# Designing a minibinder for an ACB domain-containing protein

How can a small helical protein cover exposed hydrophobic side chains while also satisfying the charged and polar groups around them? This site on an ACB domain-containing protein poses that problem, placing methionine, leucine and phenylalanine among residues of both charges and several small polar ones.

Target sequence: MTLVQKFDKAVLVINNLPKDSSYAPSNSEKLIFYSNYKQATEGPCNTKRPGMLDFVGKSKWDTWDGLKDISKDKAMQNYIDALISVMDKIPDSDYKKSFLACE

Starting binder, 67 residues: SPLSAIGRALLRRYRAIRRRYPNPAVDRVLRENLAIGLEAAREGDVAFARRGVADFDEVARELAARQ

Co-folded model of the target and the binder:
């Protein structure tokens, strides 16, 4: 339906993956989902970069900051596209069915 | 292979930092992130593994700049 509705359903698919799911996102995939979620919901990165030994925090921050000034709508689409790129790996669920019906 | 080259680069950087900066709390963090980077390389996550190499280089520069 709307871009926002499709984005919200995509987030539910990712956030409700079972703990022992056959699909676990790679670190690069996690960063794509995280950064585009932050950009879509909060806009361009406006926080301070984390400190020296916070490797994970720096990678998350750098990925979000690297999206620059892309619009919230573009970030929503990027999140959706990332989910579609791994759809074949996602276990069946009511969330997955709901997202796919939104097409 | 590019993946084994990345693994060797990660190990080399970790060892150099540990030798120069033997603080156990710093070493624990470095070992955790070395393991993450090596696993990424083994799984074919080249971009994330290469980022790990850059992260170790940044940490080395930051530690050197403090003293």
């Amino acid at each position: 339906m709307t871009l926002v509705q499709k984005f919200d359903k995509a987030v539910l698919v990712i956030n409700n993956l079972p703990k022992d799911s056959s699909y676990a996102p790679s670190n690069s995939e996690k960063l794509i989902f995280y950064s585009n979620y932050k950009q879509a919901t909060e806009g361009p990165c406006n926080t301070k970069r984390p400190g020296m030994l916070d490797f994970v925090g720096k990678s998350k921050w750098d990925t979000w900051d690297g999206l620059k000034d892309i619009s919230k709508d573009k970030a929503m689409q990027n999140y959706i596209d990332a989910l579609i790129s791994v759809m074949d790996k996602i276990p069946d669920s009511d969330y997955k069915k709901s997202f796919l019906a939104c097409e | 292979s590019p993946l084994s080259a990345i693994g060797r680069a990660l190990l080399r950087r970790y060892r150099a930092i540990r030798r120069r900066y033997p603080n156990p709390a710093v070493d624990r963090v470095l070992r955790e992130n070395l393991a993450i980077g090596l696993e990424a390389a083994r799984e074919g996550d080249v971009a994330f593994a290469r980022r790990g190499v850059a992260d170790f280089d940044e940490v080395a520069r930051e530690l050197a700049a403090r003293q």

Each mutant is compared with the template, the best design so far. All structures and effects on binding come from a predictive model's assessment of the interface, not from measurement.

## 1. R51D

Q: What follows from reversing a charge in binder helix 3 with R51D?

A: The mutation is predicted to be severely damaging. Binder R51 lies against target S59 and forms a salt bridge with target D62, whereas the mutant cannot be placed reliably on the target. Aspartate probably turns the attraction to D62 into repulsion, with too little compensation from nearby target R49.

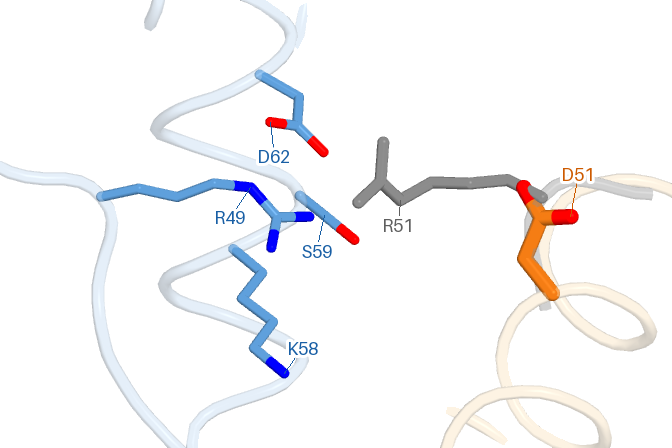
R51D is shown with the old side chain in gray, the new one in orange, and target R49, K58, S59 and D62 in blue. Each close-up shows one of several predicted models, with close polar atoms joined by dashes; only those that persist from model to model count as bonds in the text.

## 2. V29F

Q: How does the larger, aromatic side chain of V29F fare in binder helix 2?

A: It is far inferior by the score. Binder V29 rests against target L53 and F55, but phenylalanine yields no dependable complex. Although these neighbours are hydrophobic, the ring may be too bulky to fit beside them.

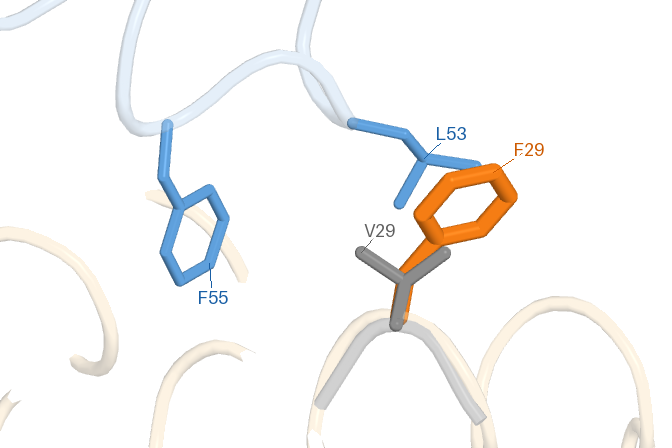
V29F is shown with target L53 and F55.

## 3. V59M

Q: What does V59M, a longer and more flexible side chain in binder helix 3, do?

A: It is predicted to be tolerated, with no clear change, so the template stays. Binder V59 touches target M52 and F55, while methionine only grazes M52. Elsewhere, binder I36 and F48 reach target F55, binder L30 leaves it, and binder R51 loses its salt bridge. These shifts may roughly cancel.

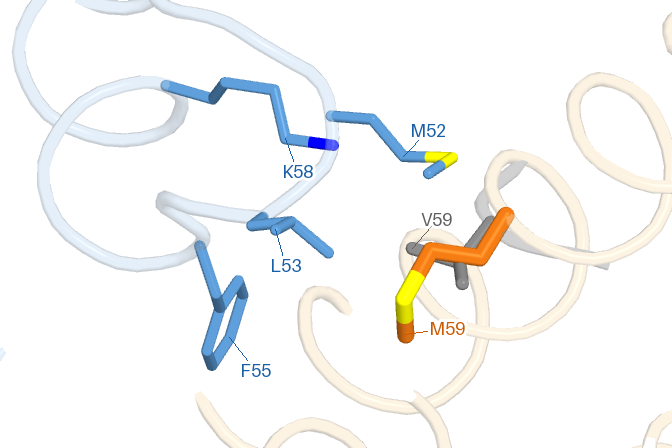
V59M is shown with target M52, L53, F55 and K58.

## 4. D45N

Q: What happens when D45N turns an acid in a binder loop into its amide?

A: The predicted loss is large. Binder D45 hydrogen-bonds to both the backbone and side chain of target S28, and the mutant has no reliable docking position. Asparagine is similar in size, which suggests that the charge or the pair of acceptor oxygens matters.

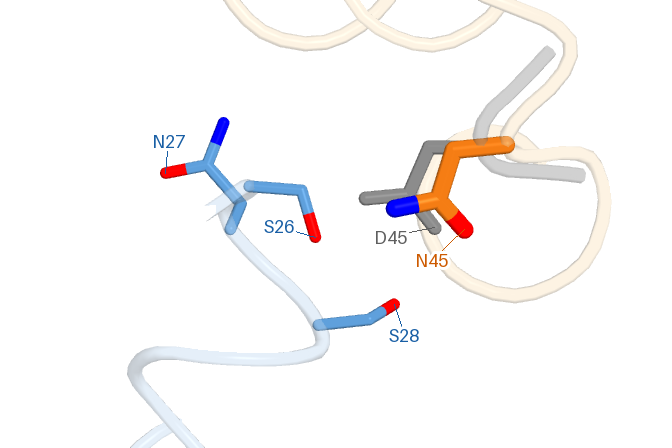
D45N is overlaid on the template's pose beside target S26, N27 and S28.

## 5. F48I

Q: How does F48I, exchanging a ring for a branched hydrocarbon in binder helix 3, compare?

A: It is predicted to diminish binding sharply. Binder F48 sits against target N27 and L31, and with isoleucine no convincing complex emerges. Hydrophobicity alone seems insufficient without the ring's reach and flat face.

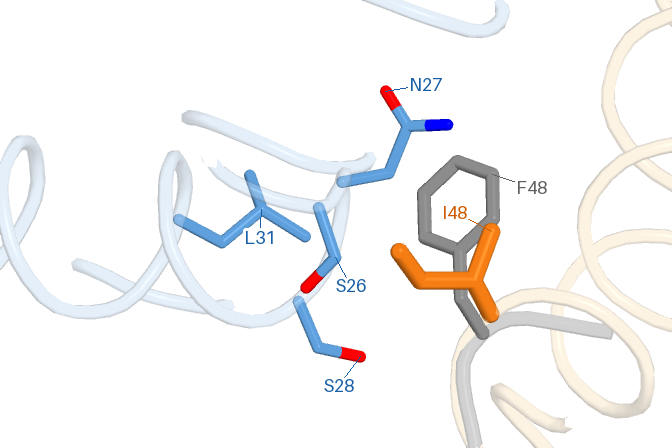
F48I is overlaid on the template's pose beside target S26, N27, S28 and L31.

## 6. F48N

Q: What about a polar amide at the same binder position, F48N?

A: This mutant is far inferior by the score. Its placement is too uncertain to assign contacts. Asparagine could in principle hydrogen-bond with target N27, but it is probably a poor replacement for the ring against nonpolar target L31.

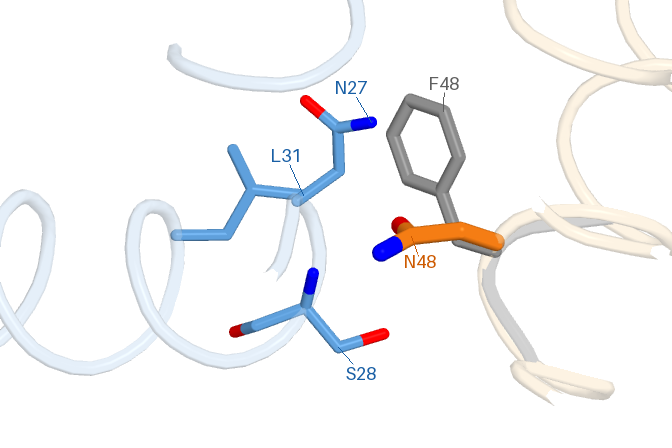
F48N is overlaid on the template's pose beside target N27, S28 and L31.

## 7. E58D

Q: E58D shortens an acid in binder helix 3 by one carbon. What results?

A: The result is a predicted loss. Binder E58 forms salt bridges with target R49 and K58, both of which aspartate hardly reaches. Binder D55 picks up a bridge to target K58, apparently without making up the difference. Length seems to matter even when charge is preserved.

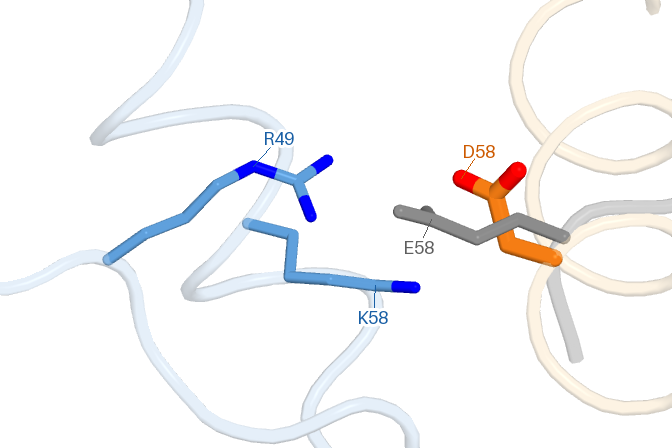
E58D is shown with target R49 and K58.

## 8. F48T

Q: How does F48T, placing a small hydroxyl-bearing residue in binder helix 3, fare?

A: Threonine is predicted to be highly damaging. The template's ring contacts with target N27 and L31 give way to an uncertain arrangement of the two chains. Like isoleucine, threonine branches close to the backbone and probably cannot fill the vacated space.

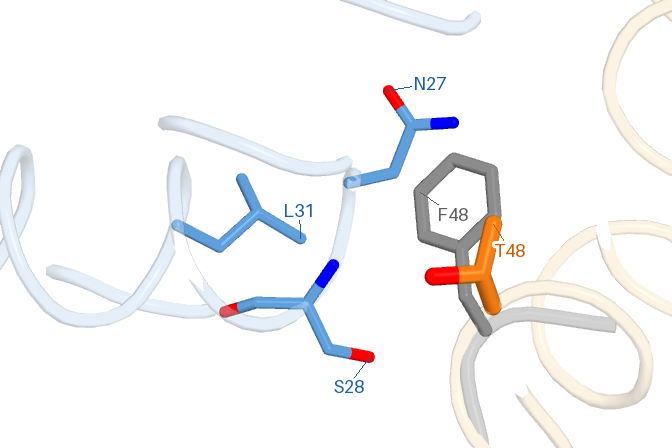
F48T is overlaid on the template's pose beside target N27, S28 and L31.

## 9. F48P

Q: What is the effect of proline at this binder position, F48P?

A: Predicted binding is greatly diminished. No trustworthy complex forms in the model. Proline removes the aromatic surface facing target N27 and L31 and may also distort the helix, though losing that surface could be enough, given the other substitutions here.

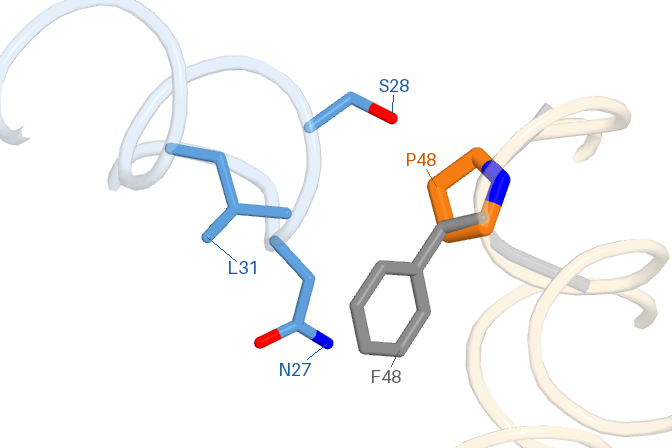
F48P is overlaid on the template's pose beside target N27, S28 and L31.

## 10. D55V

Q: What happens when D55V makes an acidic position in binder helix 3 hydrophobic?

A: A large predicted loss follows. Binder D55 touches target F55, and valine keeps that contact while adding target K58. Elsewhere, binder N33 and I36 gain contacts, binder L30 leaves target F55, and binder R51 loses its bridge to target D62. V59M loses that bridge without clear cost, so the contacts do not readily explain this result.

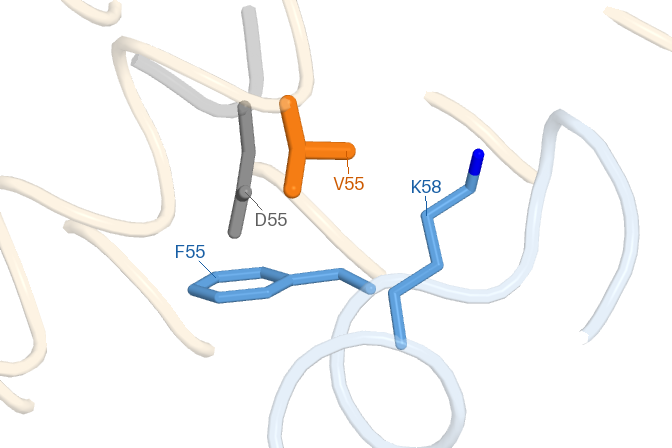
D55V is shown with target F55 and K58.

## 11. D45Y

Q: How does the binder loop respond to a large phenol group, D45Y?

A: By the score, the mutant is far inferior. The hydrogen bonds from binder D45 to target S28 have no identifiable replacement, since the complex is no longer reliably modelled. Tyrosine can hydrogen-bond, but its neutral hydroxyl probably sits too far out to mimic a compact carboxylate.

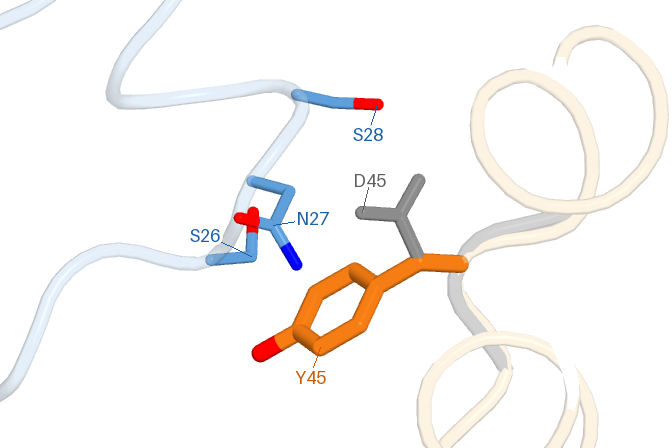
D45Y is overlaid on the template's pose beside target S26, N27 and S28.

## 12. N33Q

Q: N33Q lengthens an amide in binder helix 2 by one carbon. What results?

A: It is predicted to be advantageous, and this mutant becomes the template. Both amides lie against target F55. Meanwhile, binder V29 loses contact with target L53, and binder F56 with target F55. Glutamine's reach may allow a more comfortable fit, but the contacts alone do not account for the gain.

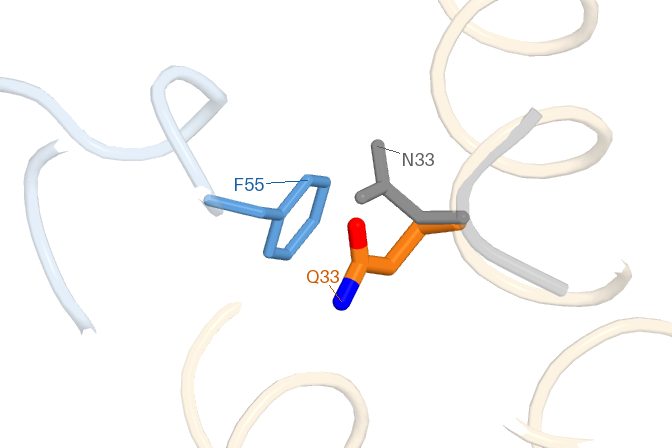
N33Q is shown with target F55.

## 13. V59A

Q: With binder Q33 in place, what does trimming a helix 3 side chain through V59A do?

A: The mutant is about level by the score and is not carried forward. Alanine keeps valine's contact with target F55 but gives up target M52. Binder F56 regains target F55, and binder E62 gains a salt bridge to target K58. Together with V59M, this suggests that the position accepts a range of sizes.

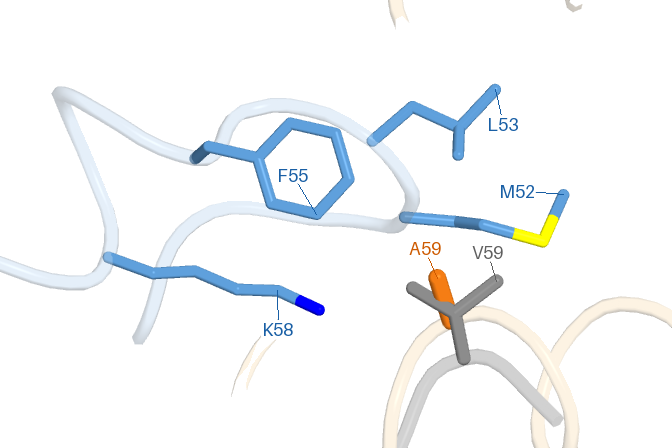
V59A is shown with target M52, L53, F55 and K58.

## 14. E58K

Q: What comes of exchanging an acid for a base in binder helix 3, E58K?

A: It is predicted to diminish binding greatly. The salt bridges to target R49 and K58 disappear, and the new lysine brings a positive charge close to R49. Binder R51 also loses its bridge to target D62. Repulsion plausibly explains why this mutation costs more than shortening the acid does.

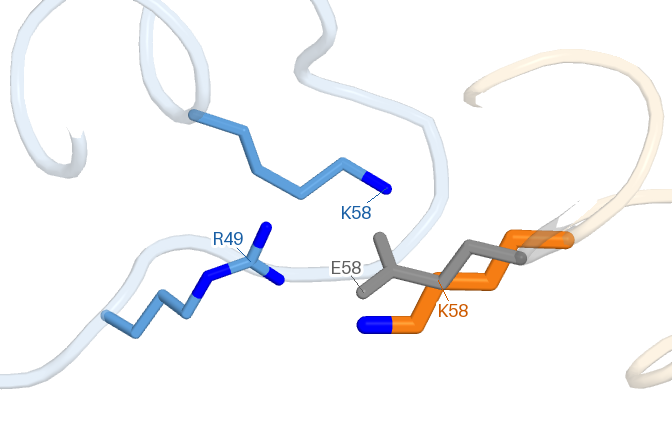
Binder mutation E58K is shown with target R49 and K58.

## 15. D55H

Q: How does an imidazole ring in binder helix 3, D55H, compare with the template?

A: Histidine is predicted to boost binding, so it joins Q33 in the template. Where aspartate touches only target F55, histidine nestles against target L53, F55 and K58 and hydrogen-bonds to that lysine. Binder Q33 gains a hydrogen bond to the target L53 backbone, and binder F48 reaches target F55 as binder V29 and L30 leave it. A compact polar ring seems suited to this boundary between hydrophobic and charged surface.

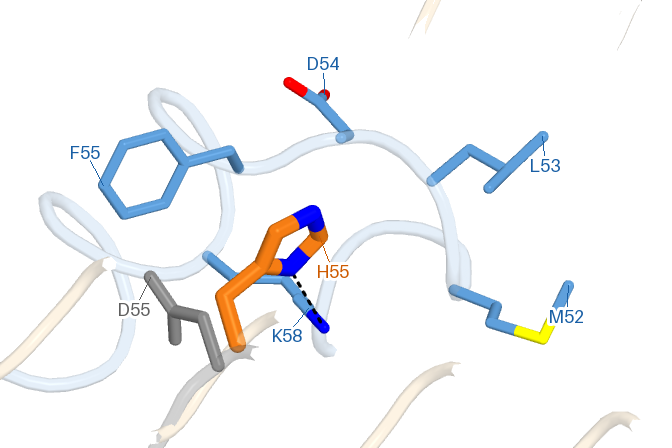
D55H is shown with target M52, L53, D54, F55 and K58.

## 16. D45S

Q: What does a small hydroxyl side chain in the binder loop, D45S, do?

A: The mutation is predicted to be strongly damaging. In this template, binder D45 hydrogen-bonds to the backbones of target N27 and S28 and to the S28 side chain. Serine only brushes target S26, N27 and S28. A single neutral oxygen on a shorter side chain probably cannot sustain that network.

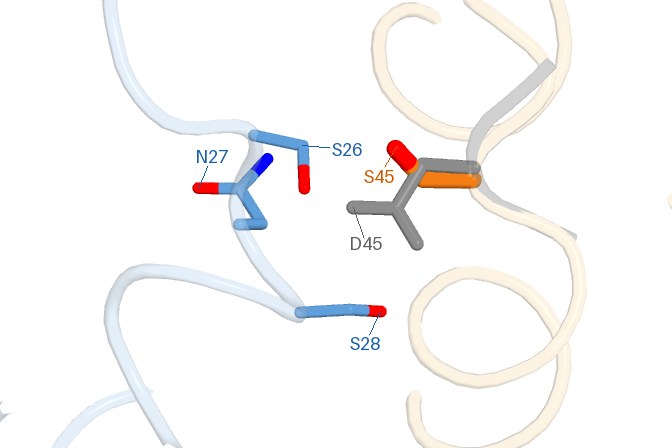
D45S is shown with target S26, N27 and S28.

## 17. H55W

Q: What follows when H55W enlarges the ring in binder helix 3?

A: Tryptophan is inferior by the score, so histidine stays. The new ring still touches target L53 and F55 and adds a hydrogen bond to the target M52 backbone, but it gives up histidine's interactions with target K58. Despite some new contacts elsewhere, binder V26 and V59 lose their packing against target L53, and binder Q33 loses its hydrogen bond there. The extra bulk may displace these neighbours.

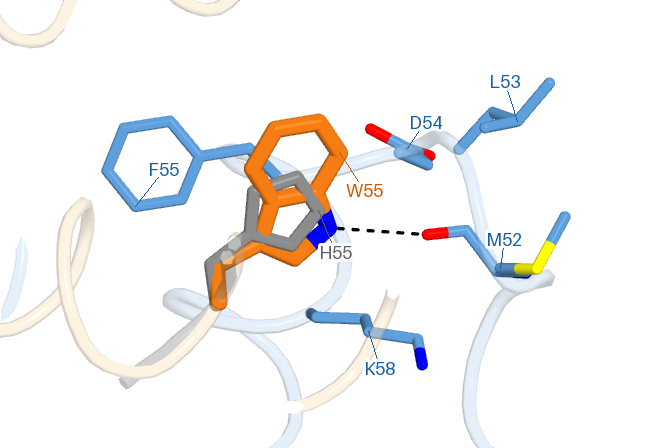
H55W is shown with target M52, L53, D54, F55 and K58.

## What this target wants from a binder

The highest-ranked design carries N33Q and D55H. It is far superior to the start by the score, and its interface is predicted with confidence.

Final binder sequence: SPLSAIGRALLRRYRAIRRRYPNPAVDRVLREQLAIGLEAAREGDVAFARRGVAHFDEVARELAARQ

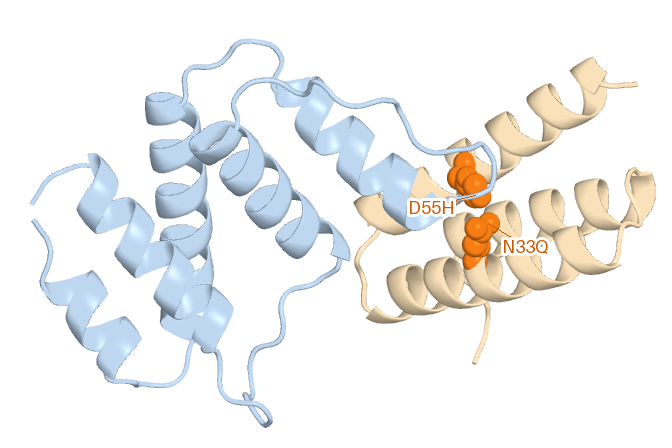
The whole final complex is shown with the target in pale blue, the binder in pale orange, and the side chains changed by N33Q and D55H as orange spheres.

At the patch formed by target N27, S28 and L31, the predictions favor aspartate at binder position 45 for hydrogen bonding and phenylalanine at 48 for broad packing. Every replacement tried at either position brings a large predicted loss.

Among the charged positions, they favor glutamate at binder 58, long enough to pair with target R49 and K58, and arginine over aspartate at binder 51. In the final model, that arginine touches target L31 and F55 and hydrogen-bonds to target T63, so its value probably extends beyond its original salt bridge.

Around target L53 and F55, the predictions favor side chains that both pack and hydrogen-bond: glutamine at binder 33 and histidine at binder 55. Binder V26 and V59 cover target L53, while binder E62, L63 and R66 cover target M52. Binder position 59 appears permissive, accepting methionine or alanine in the templates tested.

The binder changes to avoid, by these predictions, are a neutral residue at 45, loss of the aromatic ring at 48, charge reversal at 51 or 58, a shorter acid at 58, phenylalanine at 29, and valine or tryptophan at 55.